# Reading a nanobody interface through its mutations

Our starting design was a 119-residue nanobody that sat side-on against a flavin reductase like domain-containing protein from unclassified Acidobacteriota. Every structure and verdict here came from computation, and none was checked by experiment.

The target sequence, possibly one domain of the protein: MTAARMPTGVDAASFRRAVGQFASGVTVVTTRNAAGHPLGMTVSAFCSVSLQPPLVLVCIDHRADTNAGMRARGLFGVSVLRVDQEEISRRFASPGRRKFHALALAEGAHGMPLVPGALAQLECRVRSFHEEGDHTVWVGEVISLAASPGLPLVHHAGAYRRLEPRDAG

The starting nanobody: QVQLQESGGGLVQAGGSLRLSCAASGSLTDDNPMGWYRQAPGKEREFVAAINRDGDPDYRDSVKGRFTISRDNAKNTVYLQMNSLKPEDTAVYYCAALDWKGRRLDEYWGQGTQVTVSS

Here is the predicted structure of the unmutated complex.
């Protein structure tokens, strides 16, 4: 049975404007397809979920081929970008395979592509996925990680920002 | 329920070869990549090779060209042919299988088999 539903009244622009006030870091989420070719895209929808076990989530647009790689490999990488890596963020926000052309990525212990010089590099084993609206929520257990000092690339109100370090006083 | 049993490890001189086998017992669905990891003393466990049910392989860069993964789907067995072995390949080799059960991914591990490459 199909019943007509009234629109909720929250349009996409209003939604993006409101949720965009929640400042976030920027990640590149990576994986490989069944043939071993790298896939990846820029993702701001990243969240820690649990400490024991160590779980994170990422939300991937249904249209992205990254979803198929997540399903095929059961593994993904997360690179938390540094303030000076805005170019990497813009590159992985673009469609197509040109994003990997002439780009040197590190190989993690579990075979996932990782952005060199990132503030943090995670490799995750998929635990589950949940289709929600126009995105898939991927829950992953962190099985390898590294972190480095530095300042993050920040996204807020539709723009890249920089975080000022706190000084004494 | 699913158990993985490795075999074929041992001691070999550098330049030599070994073939590892891993048999899966129990029920796996049709969506079950299998592969090999290794762990040297004091190091993290690292990916070596994987193969899906269609026979598409993937390899860690450092073993590409020297190692070959294959599988026999009827026997639920995966093989790792290791040629031109180096002392750096010394590790415990673990078989792994991933199995999609609906929206959940189950992971299974073997107990490991020791590979030692002497110089």
């Amino acid at each position: 049975m199909t019943a007509a539903r009234m629109p909720t009244g929250v349009d996409a622009a209003s939604f993006r404007r409101a949720v965009g006030q929640f400042a976030s870091g920027v990640t590149v989420v990576t994986t490989r397809n069944a043939a071993g070719h790298p896939l990846g895209m820029t993702v701001s929808a990243f969240c820690s979920v649990s400490l024991q076990p160590p779980l994170v989530l990422v939300c991937i647009d249904h249209r992205a081929d990254t979803n198929a790689g997540m399903r095929a490999r059961g593994l993904f990488g997360v690179s938390v970008l540094r303030v000076d890596q805005e170019e990497i963020s813009r590159r992985f926000a673009s469609p197509g395979r040109r994003k990997f052309h002439a780009l040197a990525l590190a190989e993690g212990a579990h075979g996932m592509p990782l952005v060199p010089g990132a503030l943090a590099q995670l490799e995750c084993r998929v635990r589950s996925f949940h289709e929600e609206g126009d995105h898939t929520v991927w829950v992953g257990e962190v099985i390898s990680l590294a972190a480095s000092p530095g300042l993050p690339l920040v996204h807020h109100a539709g723009a890249y920002r920089r975080l000022e370090p706190r000084d004494a006083g | 329920q699913v158990q993985l049993q490795e075999s074929g490890g041992g001691l070999v001189q550098a330049g030599g070869s070994l073939r590892l086998s891993c048999a899966a017992s129990g029920s796996l669905t049709d969506d079950n990549p299998m592969g090999w990891y290794r762990q040297a003393p004091g190091k993290e466990r690292e990916f070596v090779a994987a193969i899906n049910r269609d026979g598409d392989p993937d390899y860690r860069d450092s073993v590409k060209g020297r190692f070959t993964i294959s599988r026999d789907n009827a026997k639920n067995t995966v093989y790792l042919q290791m040629n031109s072995l180096k002392p750096e390949d010394t590790a415990v080799y673990y078989c792994a299988a991933l199995d999609w059960k609906g929206r959940r991914l189950d992971e299974y591990w073997g107990q490991g088999t020791q590979v030692t490459v002497s110089s």

We numbered each chain sequentially, without an antibody scheme. The binder's CDR3 loop lay along the target strand from R125 to F129, while its framework residues F47, R60 and D61 met the target stretch from E107 to G111. Binder residues D31, D58 and E107 formed salt bridges with target R71, R73 and R125, respectively.

Each round was compared with the parent sequence, meaning the best design up to that point.

## Round 1: D to G at position 58

We began in CDR2, with D to G at position 58. The aspartate had rested against target R73 and paired with its charge. The predicted effect was neutral, so the parent sequence stayed. Glycine only grazed target A34 and R73, but binder R60 gained a salt bridge to target E107, which may have offset the loss.

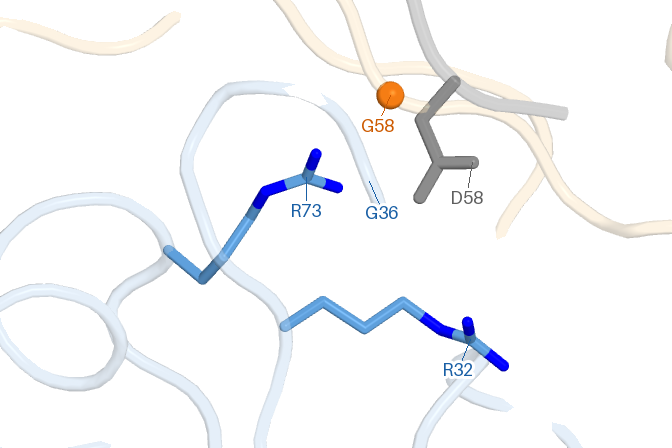
D to G at position 58, with the old side chain gray, the new one orange, and target R32, G36 and R73 blue. These views use one predicted model apiece and draw its polar contacts as dashes; the discussion ignores those that don't recur across predictions.

## Round 2: L to N at position 98

Next came L to N at position 98, a CDR3 site in faint contact with target R73 and G74. The variant was less likely to bind, by the model, and was dropped. It had no reliable placement on the target; perhaps leucine supported the loop in a way that polar asparagine could not.

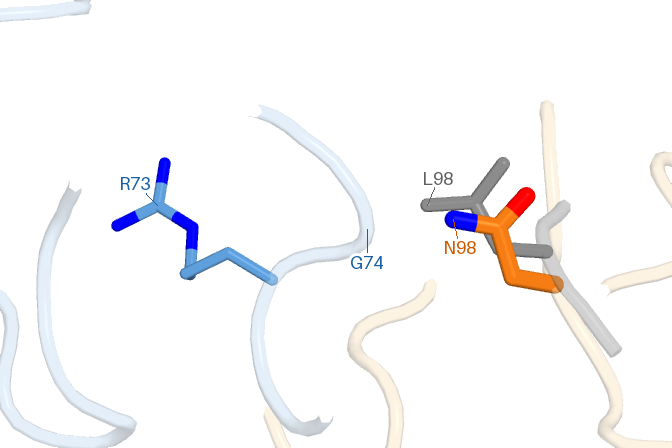
L to N at position 98, beside target R73 and G74.

## Round 3: L to I at position 105

In CDR3, L105 lay against target G74 and V126 and shared a backbone hydrogen bond with R127. L to I at position 105 was predicted to destabilize the complex, so leucine remained. No dependable pose emerged, but isoleucine branches closer to the backbone and may have fitted this spot poorly.

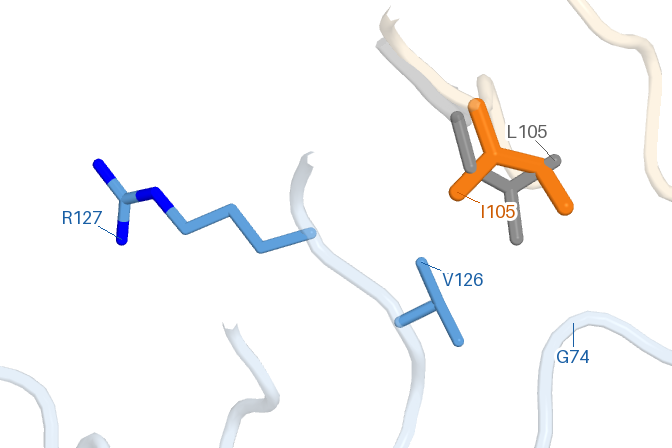
L to I at position 105, with target G74, V126 and R127.

## Round 4: N to S at position 52 and R to Y at position 104

Two mutations came together: N to S at position 52 in CDR2, and R to Y at position 104 in CDR3. The asparagine had brushed target A34, and the arginine target R127 and S128. By the model, this variant was far more likely to bind, and it became the parent sequence.

Serine still only brushed A34, whereas tyrosine settled onto target S128. The ring plausibly covered the strand better, though we could not divide the credit between the two mutations.

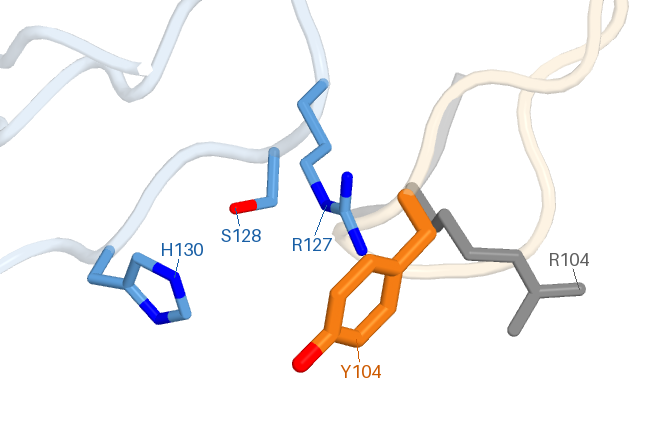
R to Y at position 104, near target R127, S128 and H130.

## Round 5: G to I at position 102

G to I at position 102 replaced a CDR3 glycine that just reached target R71 and F129. The predicted effect was strongly negative, and glycine was kept. The variant could not be placed with confidence. Possibly the loop needed a backbone turn that glycine adopts easily and isoleucine resists.

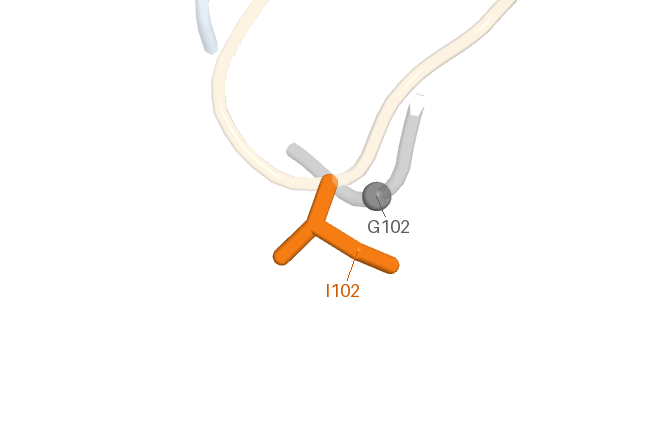
G to I at position 102, with the variant laid onto the earlier design's pose and no target residue near enough to draw.

## Round 6: D to Q at position 31

Over in CDR1, D31 had formed a salt bridge with target R71. D to Q at position 31 was predicted to stabilize the complex and was carried forward. Yet glutamine made no lasting contact with the target, so the contacts did not explain the gain.

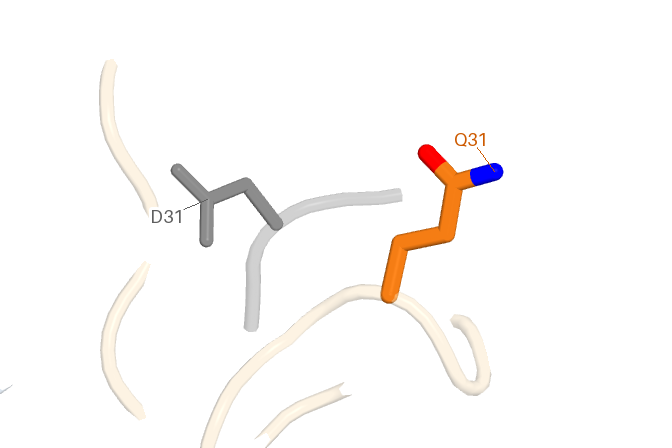
D to Q at position 31, with the old binder laid onto the new pose and no target residue near enough to draw.

## Round 7: S to R at position 52 and Y to T at position 104

This round combined S to R at position 52 with Y to T at position 104. Serine had skimmed target A34, and tyrosine had leaned on target S128. The pair was predicted to destabilize the complex greatly, and neither mutation was retained.

Arginine pressed against target A34 and A72, threonine scarcely reached R127 and S128, and binder E44 lost its contact with target A109. Losing the ring, adding positive charge near the target's arginines, or both could have been responsible.

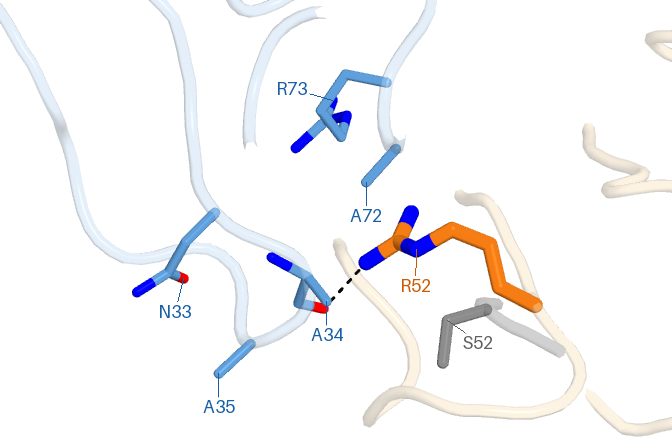
S to R at position 52, among target N33, A34, A35, A72 and R73.

## Round 8: R to L at position 103

R to L at position 103 altered a CDR3 residue that lay against target F129 and H130, with a backbone hydrogen bond to F129. The model made this variant much less likely to bind, so arginine stayed. Leucine preserved both interactions with F129 but lost H130, suggesting that arginine's reach or polar tip mattered.

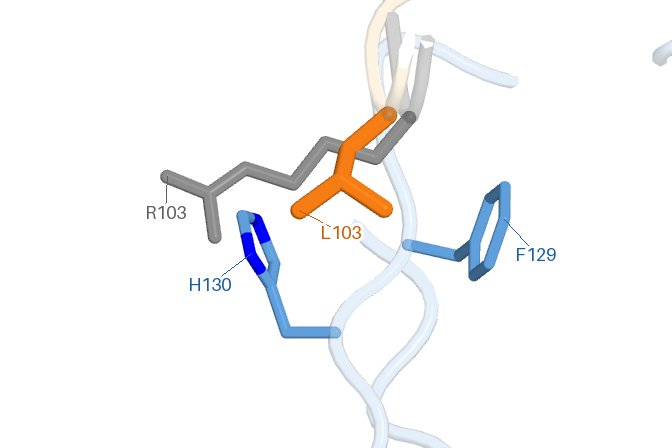
R to L at position 103, beside target F129 and H130.

## Round 9: Y to S at position 104

Y to S at position 104 replaced only the ring resting on target S128. The predicted effect was negative, and the parent sequence kept its tyrosine. Serine made just glancing contact with target R127 and S128, supporting the idea that the ring's packing contributed in its own right.

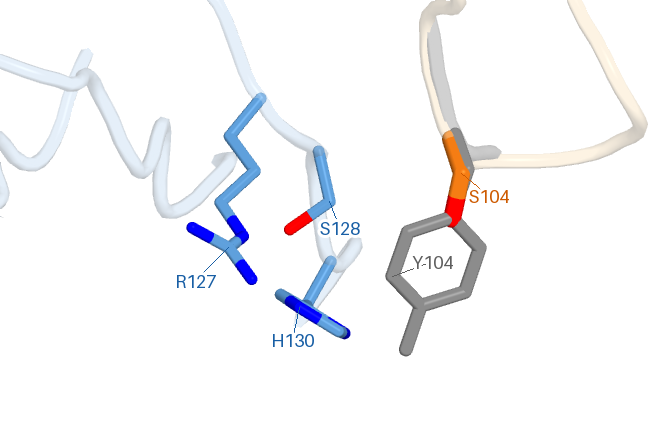
Y to S at position 104, with target R127, S128 and H130.

## Round 10: P to T at position 57

Back in CDR2, P57 lightly touched target A35. With P to T at position 57, the nanobody was more likely to bind, by the model, and this became the parent sequence. Threonine skimmed target A34, A35 and G36. Since those contacts were faint, freeing the backbone from proline's ring may have been the real benefit.

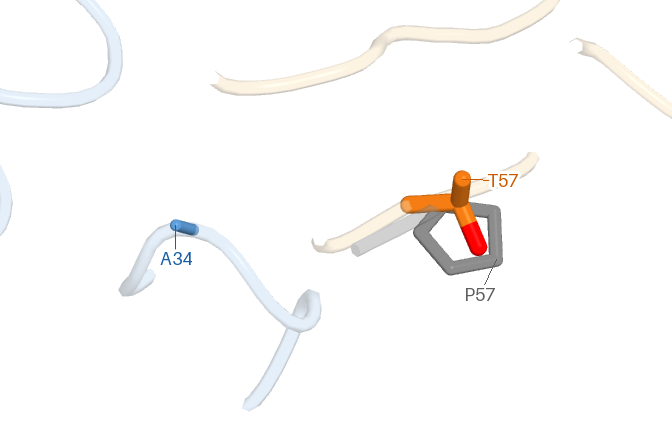
P to T at position 57, near target A34.

## Round 11: D to V at position 56

Next door, D to V at position 56 changed a residue that sat against target A34 and A35. This mutation was predicted to destabilize the complex and was set aside. Valine still met both alanines, but binder D58 no longer packed against target R73. Branching near the backbone may have shifted CDR2.

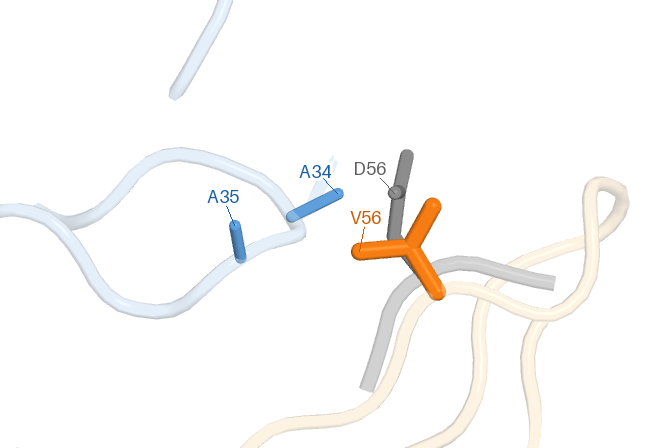
D to V at position 56, beside target A34 and A35.

## Round 12: W to E at position 100

In CDR3, W100 spanned target R71, V126 and F129 and hydrogen-bonded to the backbone of R71. For W to E at position 100, the predicted effect was negative, so tryptophan remained.

Glutamate formed a salt bridge with R71 and still touched F129. However, binder R103 lost its packing against target F129, as did binder L105 against target G74. A charge pair apparently could not replace a broad ring that helped seat the loop.

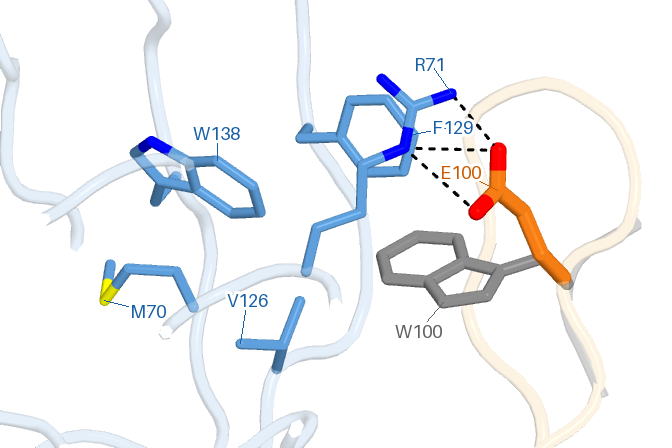
W to E at position 100, among target M70, R71, V126, F129 and W138.

## Round 13: D to E at position 56

D to E at position 56 lengthened the acidic side chain lying against target A34 and A35. The variant was about as likely to bind, by the model, and the parent sequence stood. Glutamate met the same alanines, suggesting there was room for its extra carbon.

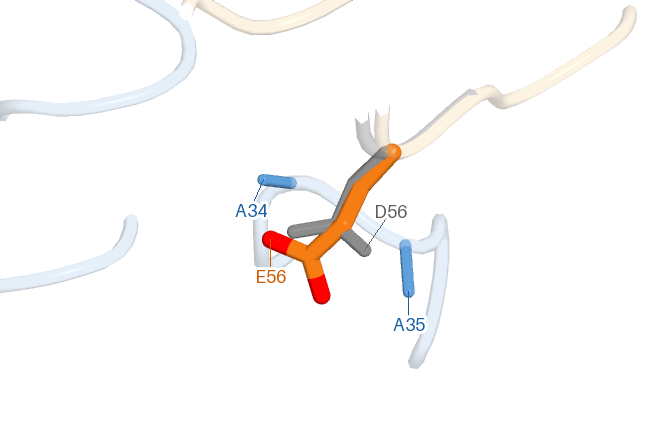
D to E at position 56, with target A34 and A35.

## Round 14: D to M at position 56

D to M at position 56 removed the charge beside those two target alanines. It was predicted neither to stabilize nor to destabilize the complex, and aspartate stayed. Methionine kept both contacts. Taken with glutamate and valine, this suggested that shape mattered more here than charge.

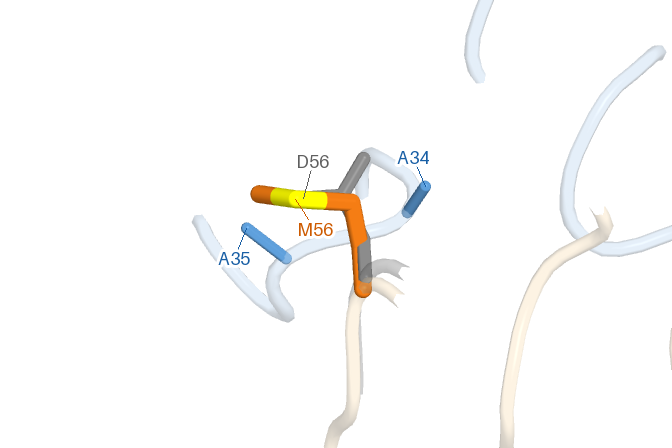
D to M at position 56, near target A34 and A35.

## Round 15: L to F at position 98

In the parent sequence, L98 now rested against target R73. L to F at position 98 had a negative predicted effect and was not kept. Phenylalanine held no consistent target contact. Since asparagine had also fared worse, the site seemed to favor both leucine's size and its nonpolar character.

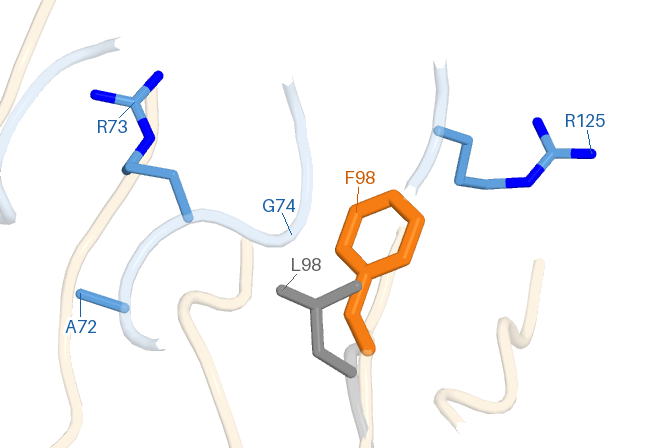
L to F at position 98, with target A72, R73, G74 and R125.

## The resulting design and what the target favored

The best sequence overall came from round 10: QVQLQESGGGLVQAGGSLRLSCAASGSLTDQNPMGWYRQAPGKEREFVAAISRDGDTDYRDSVKGRFTISRDNAKNTVYLQMNSLKPEDTAVYYCAALDWKGRYLDEYWGQGTQVTVSS

It carried D to Q at position 31, N to S at position 52, P to T at position 57 and R to Y at position 104. By the model, it was far more likely to bind than the start, and its interface was predicted with confidence.

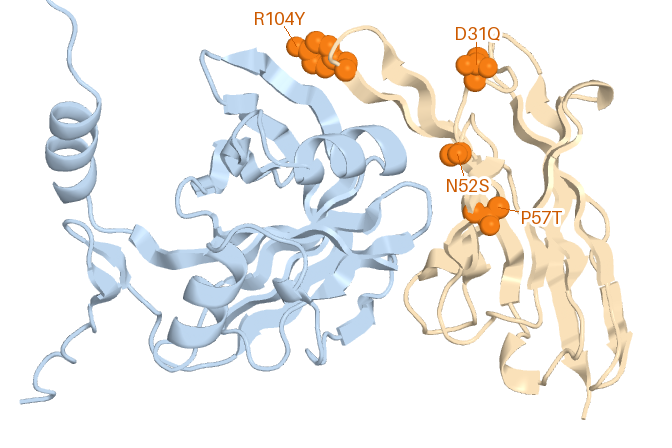
The whole final complex, with the target pale blue, the binder pale orange, and side chains that differ from the start as orange spheres.

So what did this target want? The predictions favored a CDR3 paired with the target strand through backbone hydrogen bonds at binder positions 103 and 105. The preferred side chains were a broad tryptophan at 100, a long arginine at 103, an aromatic tyrosine at 104, and leucines at 98 and 105, with glycine at 102.

Around that core, binder E44, E46, F47, R60 and D61 engaged target residues 107 to 111, and the binder's acidic E107 paired with target R125, though none of these was varied. Binder D58 paired with target R73, but glycine had been tolerated there. Elsewhere on the binder, the predictions favored glutamine at 31, threonine at 57, and aspartate, glutamate or methionine at 56.

They argued against branching near the backbone at 56, 102 or 105, against shrinking the side chain at 104, and against trading the aromatic packing at 100 for a salt bridge.